# Designing a minibinder against calglandulin

The target was calglandulin: MAHRFTPEQLVEYKEAFSLFDKDGDGAVTTAELGIVLRSLGHNPTEVQLQAIVQDVDANHSGKVDFNEFLVLVAKNTKSYEEEEEEIREAFRVFDKNGNGYITVGELRHVMTNLGEKLTDEEVDQMIKDADLDGDGKVNYEEFVQVMTEK

The starting binder was: SEERRRQRAEVRAQYNSYLQKFADLALELQKELEEAKGDDEKAKEIKEFIALTLKVMRFIKLIKAFMLKQL

All structures and binding outcomes described here were predicted by computation, and none was measured.

## The hydrophobic faces of the two helices

The first mutant carried leucine in place of Ile63, and what followed for predicted binding was no net change. Both isomers, on the binder's second helix, rested against the target's Met126, Ala130 and Phe143, suggesting that either shape fitted. The starting design remained the parent, the best design so far and the base for the next mutant.

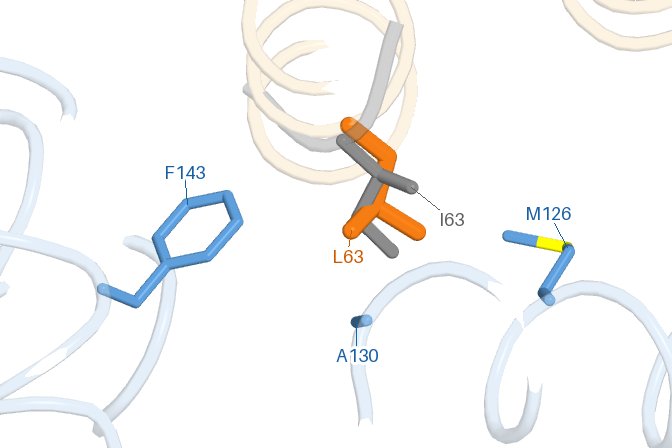
Leucine (orange) in place of the binder's Ile63 (gray), with target residues Met126, Ala130 and Phe143 (blue). Throughout, dashed lines are the polar contacts of just the one model drawn; the text counts only contacts that most of the models share.

Serine in place of Gln30, on the first helix, neither helped nor hurt computed binding. Glutamine had only grazed the target's Ala31 and Ile35, and serine grazed just Ile35, so there was probably little to lose.

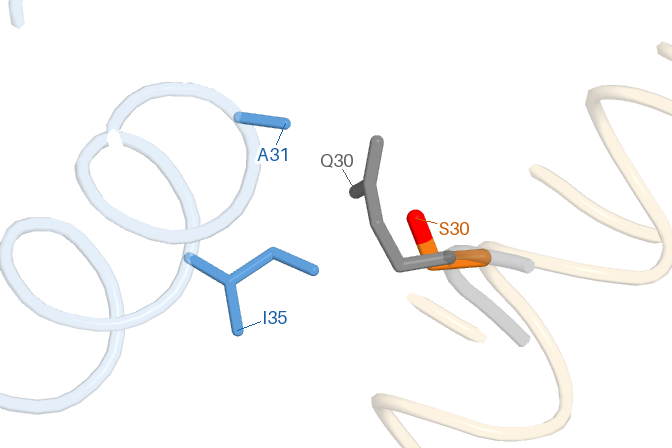
Serine in place of Gln30, with target Ala31 and Ile35.

Tyrosine in place of Ala23 yielded a binder predicted to grip about as firmly as the parent. The ring kept alanine's contacts with target Leu19 and Phe20, reached Lys22 and hydrogen-bonded to the Phe20 backbone. However, the binder's neighboring Leu27 lost touch with target Phe20 and Glu32, which may have canceled the gain.

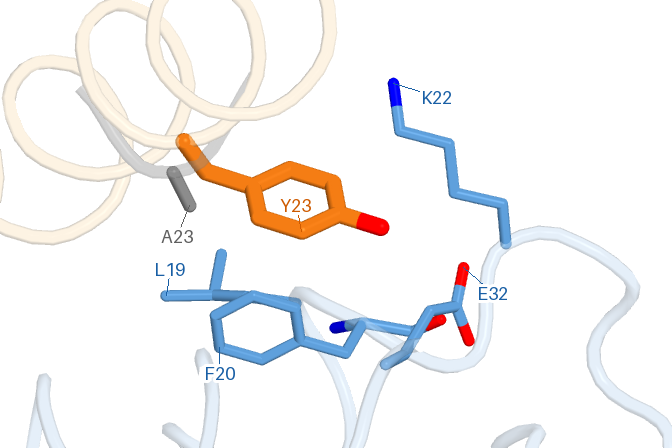
Tyrosine in place of Ala23, with target Leu19, Phe20, Lys22 and Glu32.

Phenylalanine in place of Lys61 made the binder more potent in the model. Lysine had hydrogen-bonded to the backbone of target Ser39, whereas the ring lay against Ala16, Leu19, Ser39 and Leu40. Covering this largely nonpolar patch probably repaid more than the lost bond, and the binder's nearby Met57, Arg58 and Leu62 also gained contacts. This mutant became the parent.

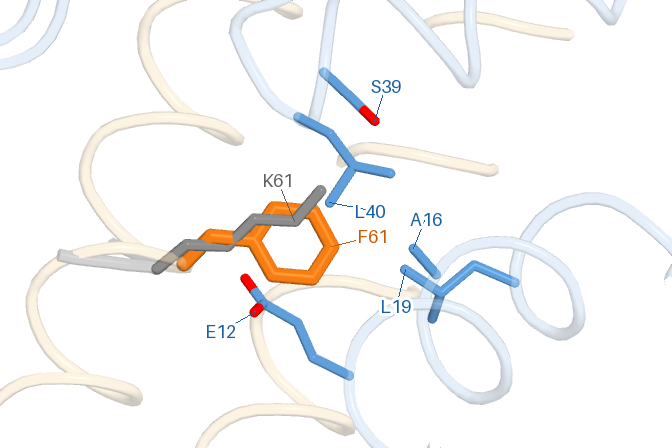
Phenylalanine in place of Lys61, with target Glu12, Ala16, Leu19, Ser39 and Leu40.

A mutant with arginine in place of Lys21, leucine in place of Phe22, arginine in place of Leu52 and phenylalanine in place of Met67 was predicted to come out level with the parent. Arg21 added a salt bridge to target Glu122, but Leu22 gave up the ring's contacts with target Met111, Leu114 and Leu118. Arg52 only brushed the target, and Phe67 met target Asp129 as methionine had. Gains and losses may have balanced, and the parent was kept.

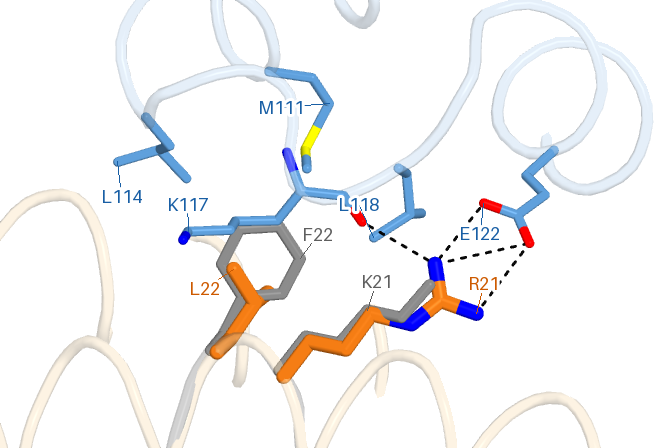
Leucine in place of Phe22 and arginine in place of Lys21, with target Met111, Leu114, Lys117, Leu118 and Glu122.

## Around the target's Ile35 and Phe20

The binder was next changed by tyrosine in place of Leu54, with no net effect on modelled binding. Tyrosine stayed against target Ile35 and Arg38 but left Ser39, so the extra bulk apparently bought nothing.

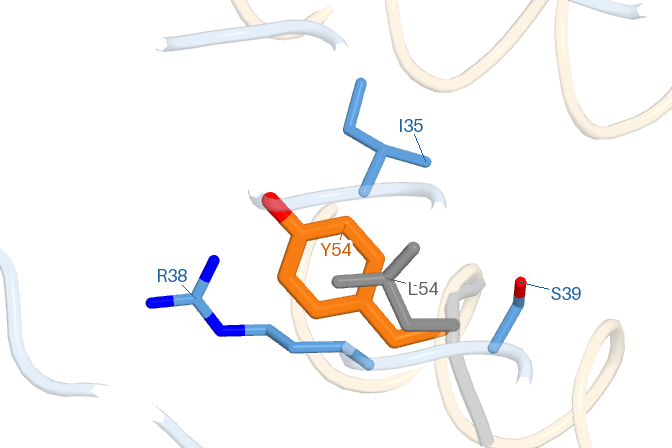
Tyrosine in place of Leu54, with target Ile35, Arg38 and Ser39.

Methionine in place of Leu27 neither strengthened nor weakened predicted binding. It touched the same target residues, Phe20, Lys22 and Glu32, as might be expected of a flexible nonpolar side chain of similar size.

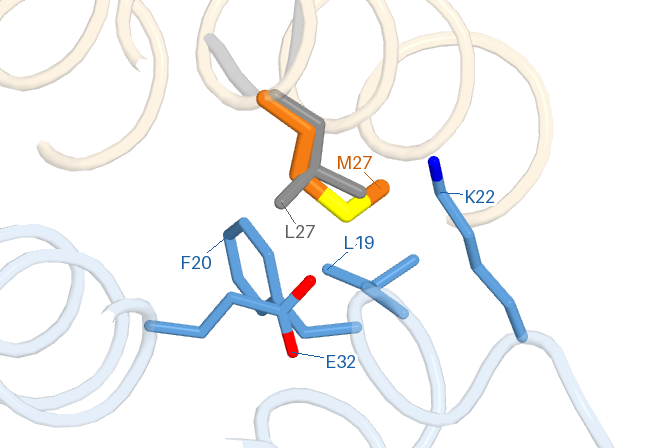
Methionine in place of Leu27, with target Leu19, Phe20, Lys22 and Glu32.

## The ends of the binder and the rim of the interface

Histidine in place of Phe66, near the binder's C-terminus, gave a computed grip about as firm as the parent's. The smaller, more polar ring kept target Leu132 and Phe143 but lost Ala130, Val146 and Met147. The contacts did not explain why that cost so little.

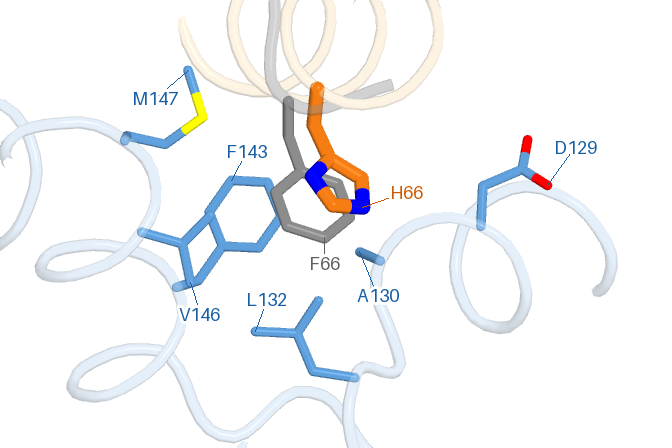
Histidine in place of Phe66, with target Asp129, Ala130, Leu132, Phe143, Val146 and Met147.

With methionine in place of Asn16, the binder was predicted to be more potent than the parent. Asparagine had hydrogen-bonded to target Glu15, while methionine lay along both Glu15 and Leu19. An exposed hydrogen bond competes with water, so covering more of the patch already touched by the binder's Phe61 was plausibly worth more. The mutation was carried forward.

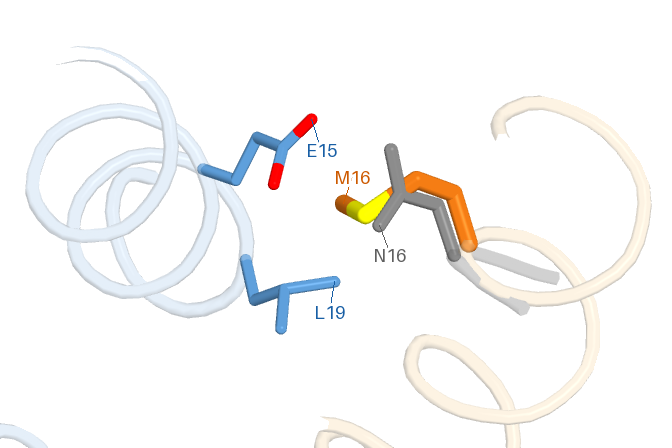
Methionine in place of Asn16, with target Glu15 and Leu19.

Together, threonine in place of Leu52, leucine in place of Phe66, valine in place of Met67 and arginine in place of Lys69 came out level with the parent in the prediction. Thr52 kept target Leu114 but lost Val110, and Val67 still met Asp129. Leu66 lost target Val146 and Met147, while Arg69 held a hydrogen bond to the Val146 backbone and picked up Met147. These positions seemed tolerant, and none of the mutations was retained.

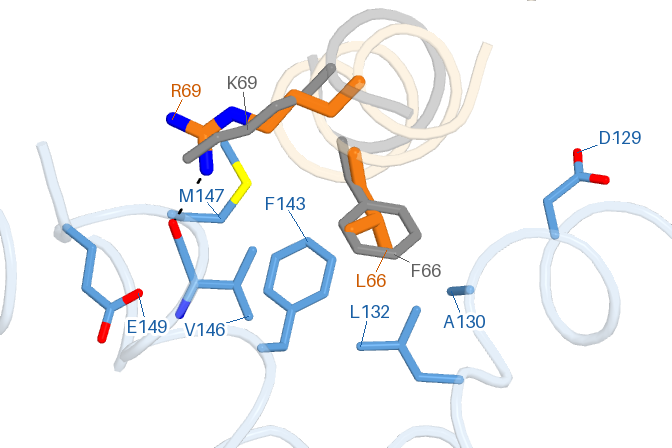
Leucine in place of Phe66 and arginine in place of Lys69, with target Asp129, Ala130, Leu132, Phe143, Val146, Met147 and Glu149.

The binder then received leucine in place of Gln30, serine in place of Ala43, alanine in place of Leu54 and arginine in place of Ala65, and predicted binding was enhanced. Leu30 traded a hydrogen bond to the target's Ala31 backbone for packing against Ala31, Glu32 and Ile35. Ala54 kept only target Arg38, but the binder's Ala26 and Ile50 now met Ile35. Where alanine had hardly reached the target, Arg65 formed salt bridges with Glu12 and Glu83 and leaned on Met147. Ser43 made no lasting contact. Both the packing and the charge pairing could have helped, though no mutation could be credited alone. All four passed into the new parent.

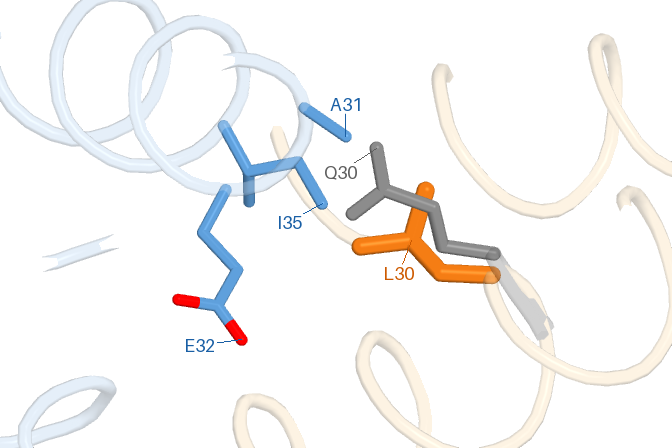
Leucine in place of Gln30, with target Ala31, Glu32 and Ile35.

Tyrosine in place of Phe66 neither helped nor hurt modelled binding. Its ring touched target Leu132, Phe143, Val146 and Met147 as before, and the hydroxyl gained no hydrogen bond to the target.

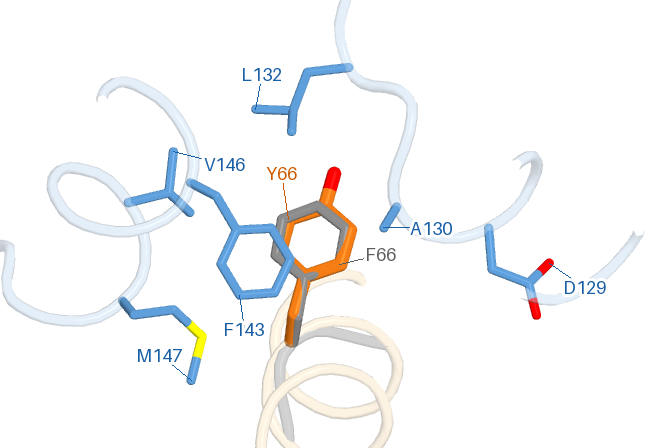
Tyrosine in place of Phe66, with target Asp129, Ala130, Leu132, Phe143, Val146 and Met147.

## Along the middle of the helices

Histidine in place of Tyr18 yielded a binder expected to hold on about as firmly as the parent. Either ring spanned target Leu118, Glu122 and Met126, so the smaller one seemed sufficient.

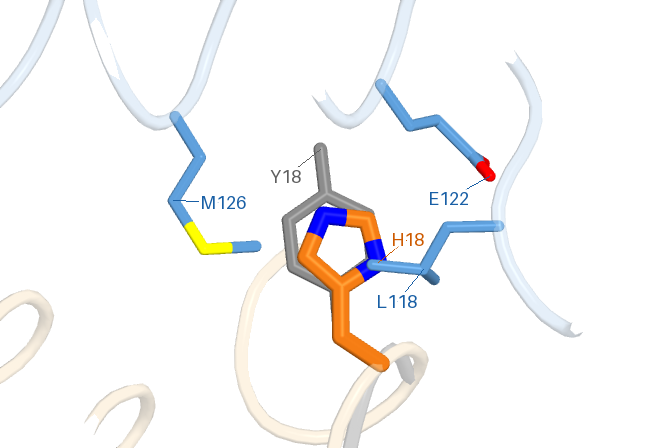
Histidine in place of Tyr18, with target Leu118, Glu122 and Met126.

Threonine in place of Tyr18, leucine in place of Ala26, glutamate in place of Arg58 and alanine in place of Lys64 together made the binder far less potent in the model. Arg58 had formed a salt bridge with target Glu86 and a hydrogen bond to the Leu40 backbone. Glutamate lost both and set a negative charge near Glu86. Ala64 lost the salt bridge to target Glu15, Thr18 reached only Leu118, and Leu26 kept alanine's partners, Phe20 and Ile35. Poorer charge matching was a likely cause, but the mutations were not tested separately, and all were discarded.

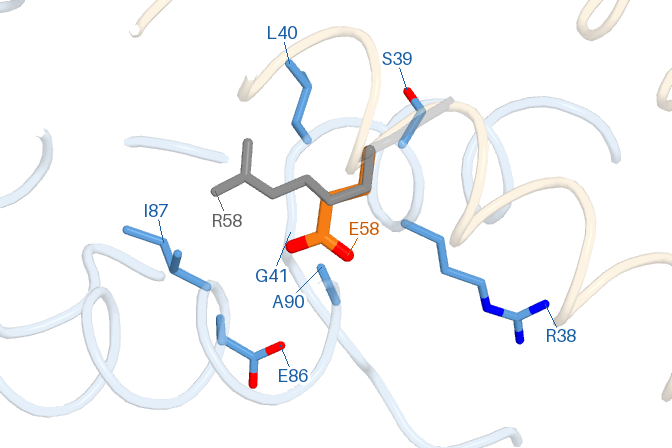
Glutamate in place of Arg58, with target Arg38, Ser39, Leu40, Gly41, Glu86, Ile87 and Ala90.

Arginine in place of Ala54 was predicted to fall behind the parent and was not kept. It brought a positive charge beside target Arg38, and the binder's Ala26 lost contact with target Ile35. Since bulky tyrosine had been tolerated here in an earlier parent, repulsion seemed a likelier explanation than size.

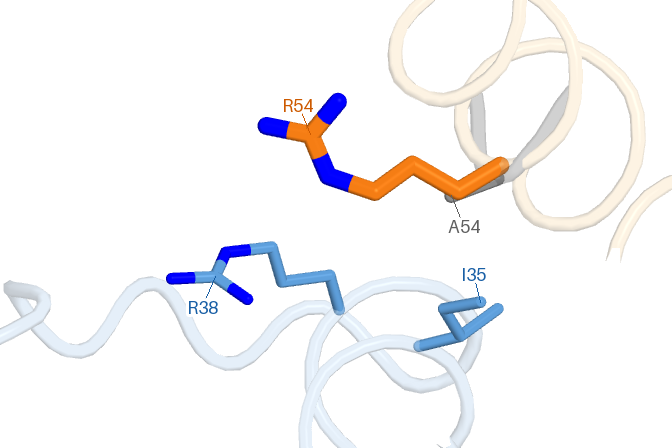
Arginine in place of Ala54, with target Ile35 and Arg38.

Changing the binder to alanine in place of Val56 had no net effect on computed binding. Alanine kept target Met111 but lost Phe94 and Leu114. New contacts from the binder's Phe59 to target Ile102, and from Ile60 to Met111, may have compensated.

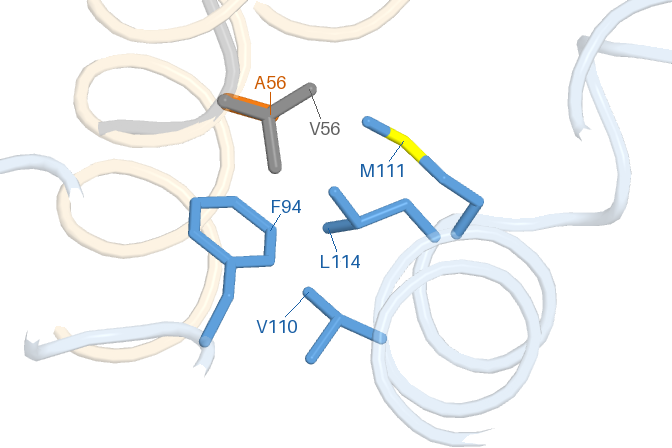
Alanine in place of Val56, with target Phe94, Val110, Met111 and Leu114.

Binding was evaluated for phenylalanine in place of Ala23, tryptophan in place of Leu25, valine in place of Lys47 and tryptophan in place of Lys69, which together hurt it in the prediction. Phe23 reached further, to target Ile35 and Val36, and Trp25 added a hydrogen bond to the Leu114 backbone. Position 47 stayed clear of the target. Trp69, however, lost lysine's hydrogen bonds to the backbone of target Val146, Met147 and Glu149, and the binder's Leu19, Gln20 and Ala26 lost contacts around target Leu19 and Phe20. These losses may have outweighed the gains, though no single mutation could be blamed. The parent stood.

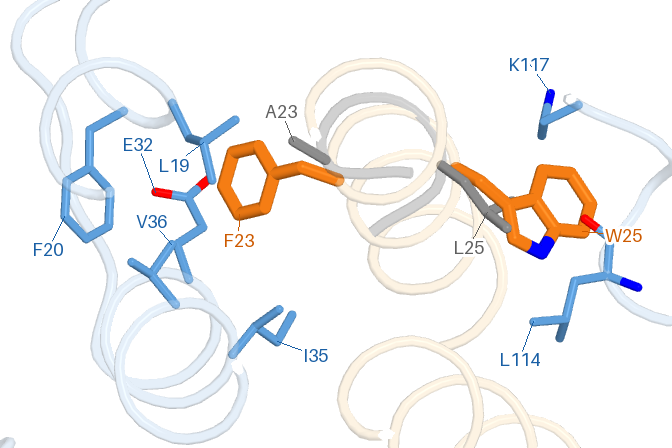
Phenylalanine in place of Ala23 and tryptophan in place of Leu25, with target Leu19, Phe20, Glu32, Ile35, Val36, Leu114 and Lys117.

## What calglandulin wants from a binder

The best design carried Met16, Leu30, Ser43, Ala54, Phe61 and Arg65. It was predicted to bind far better than the starting binder, with a confidently modelled interface.

Its sequence was: SEERRRQRAEVRAQYMSYLQKFADLALELLKELEEAKGDDEKSKEIKEFIALTAKVMRFIFLIKRFMLKQL

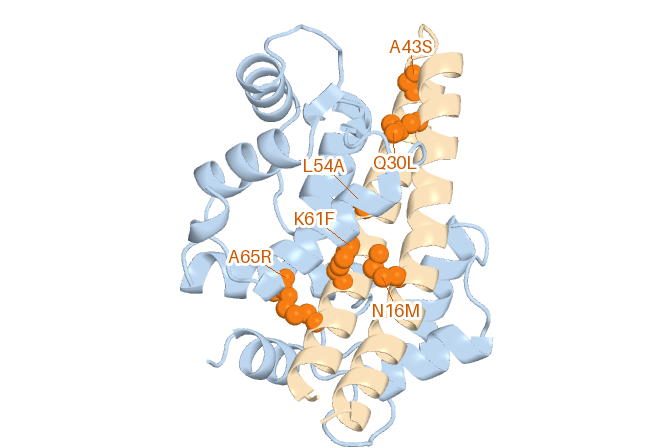
The whole final complex, with the target pale blue, the binder pale orange and the side chains that differ from the start as orange spheres.

The predictions favored large nonpolar side chains at binder positions 16 and 61, over the target's Leu19, and each helped on its own. Leucine at 30, against target Ile35, belonged to a successful combination. Binder Phe22, Phe59 and Leu62 covered the hydrophobic surface around target Phe91, Phe94 and Met111, although the latter two binder residues were never varied.

The models also appeared to favor positive charge at binder positions 58, 64 and 65, facing target Glu86, Glu15, and Glu12 with Glu83, respectively, though this evidence came from combined mutations. Position 54 suited an uncharged residue, position 18 accepted either ring tried alone, and positions 27, 56, 63 and 66 tolerated modest changes.

The clearest thing to avoid was a positive charge at binder position 54, beside target Arg38. Less certainly, the predictions disfavored an acid at 58, beside target Glu86, and bulky aromatics introduced together at 23, 25 and 69.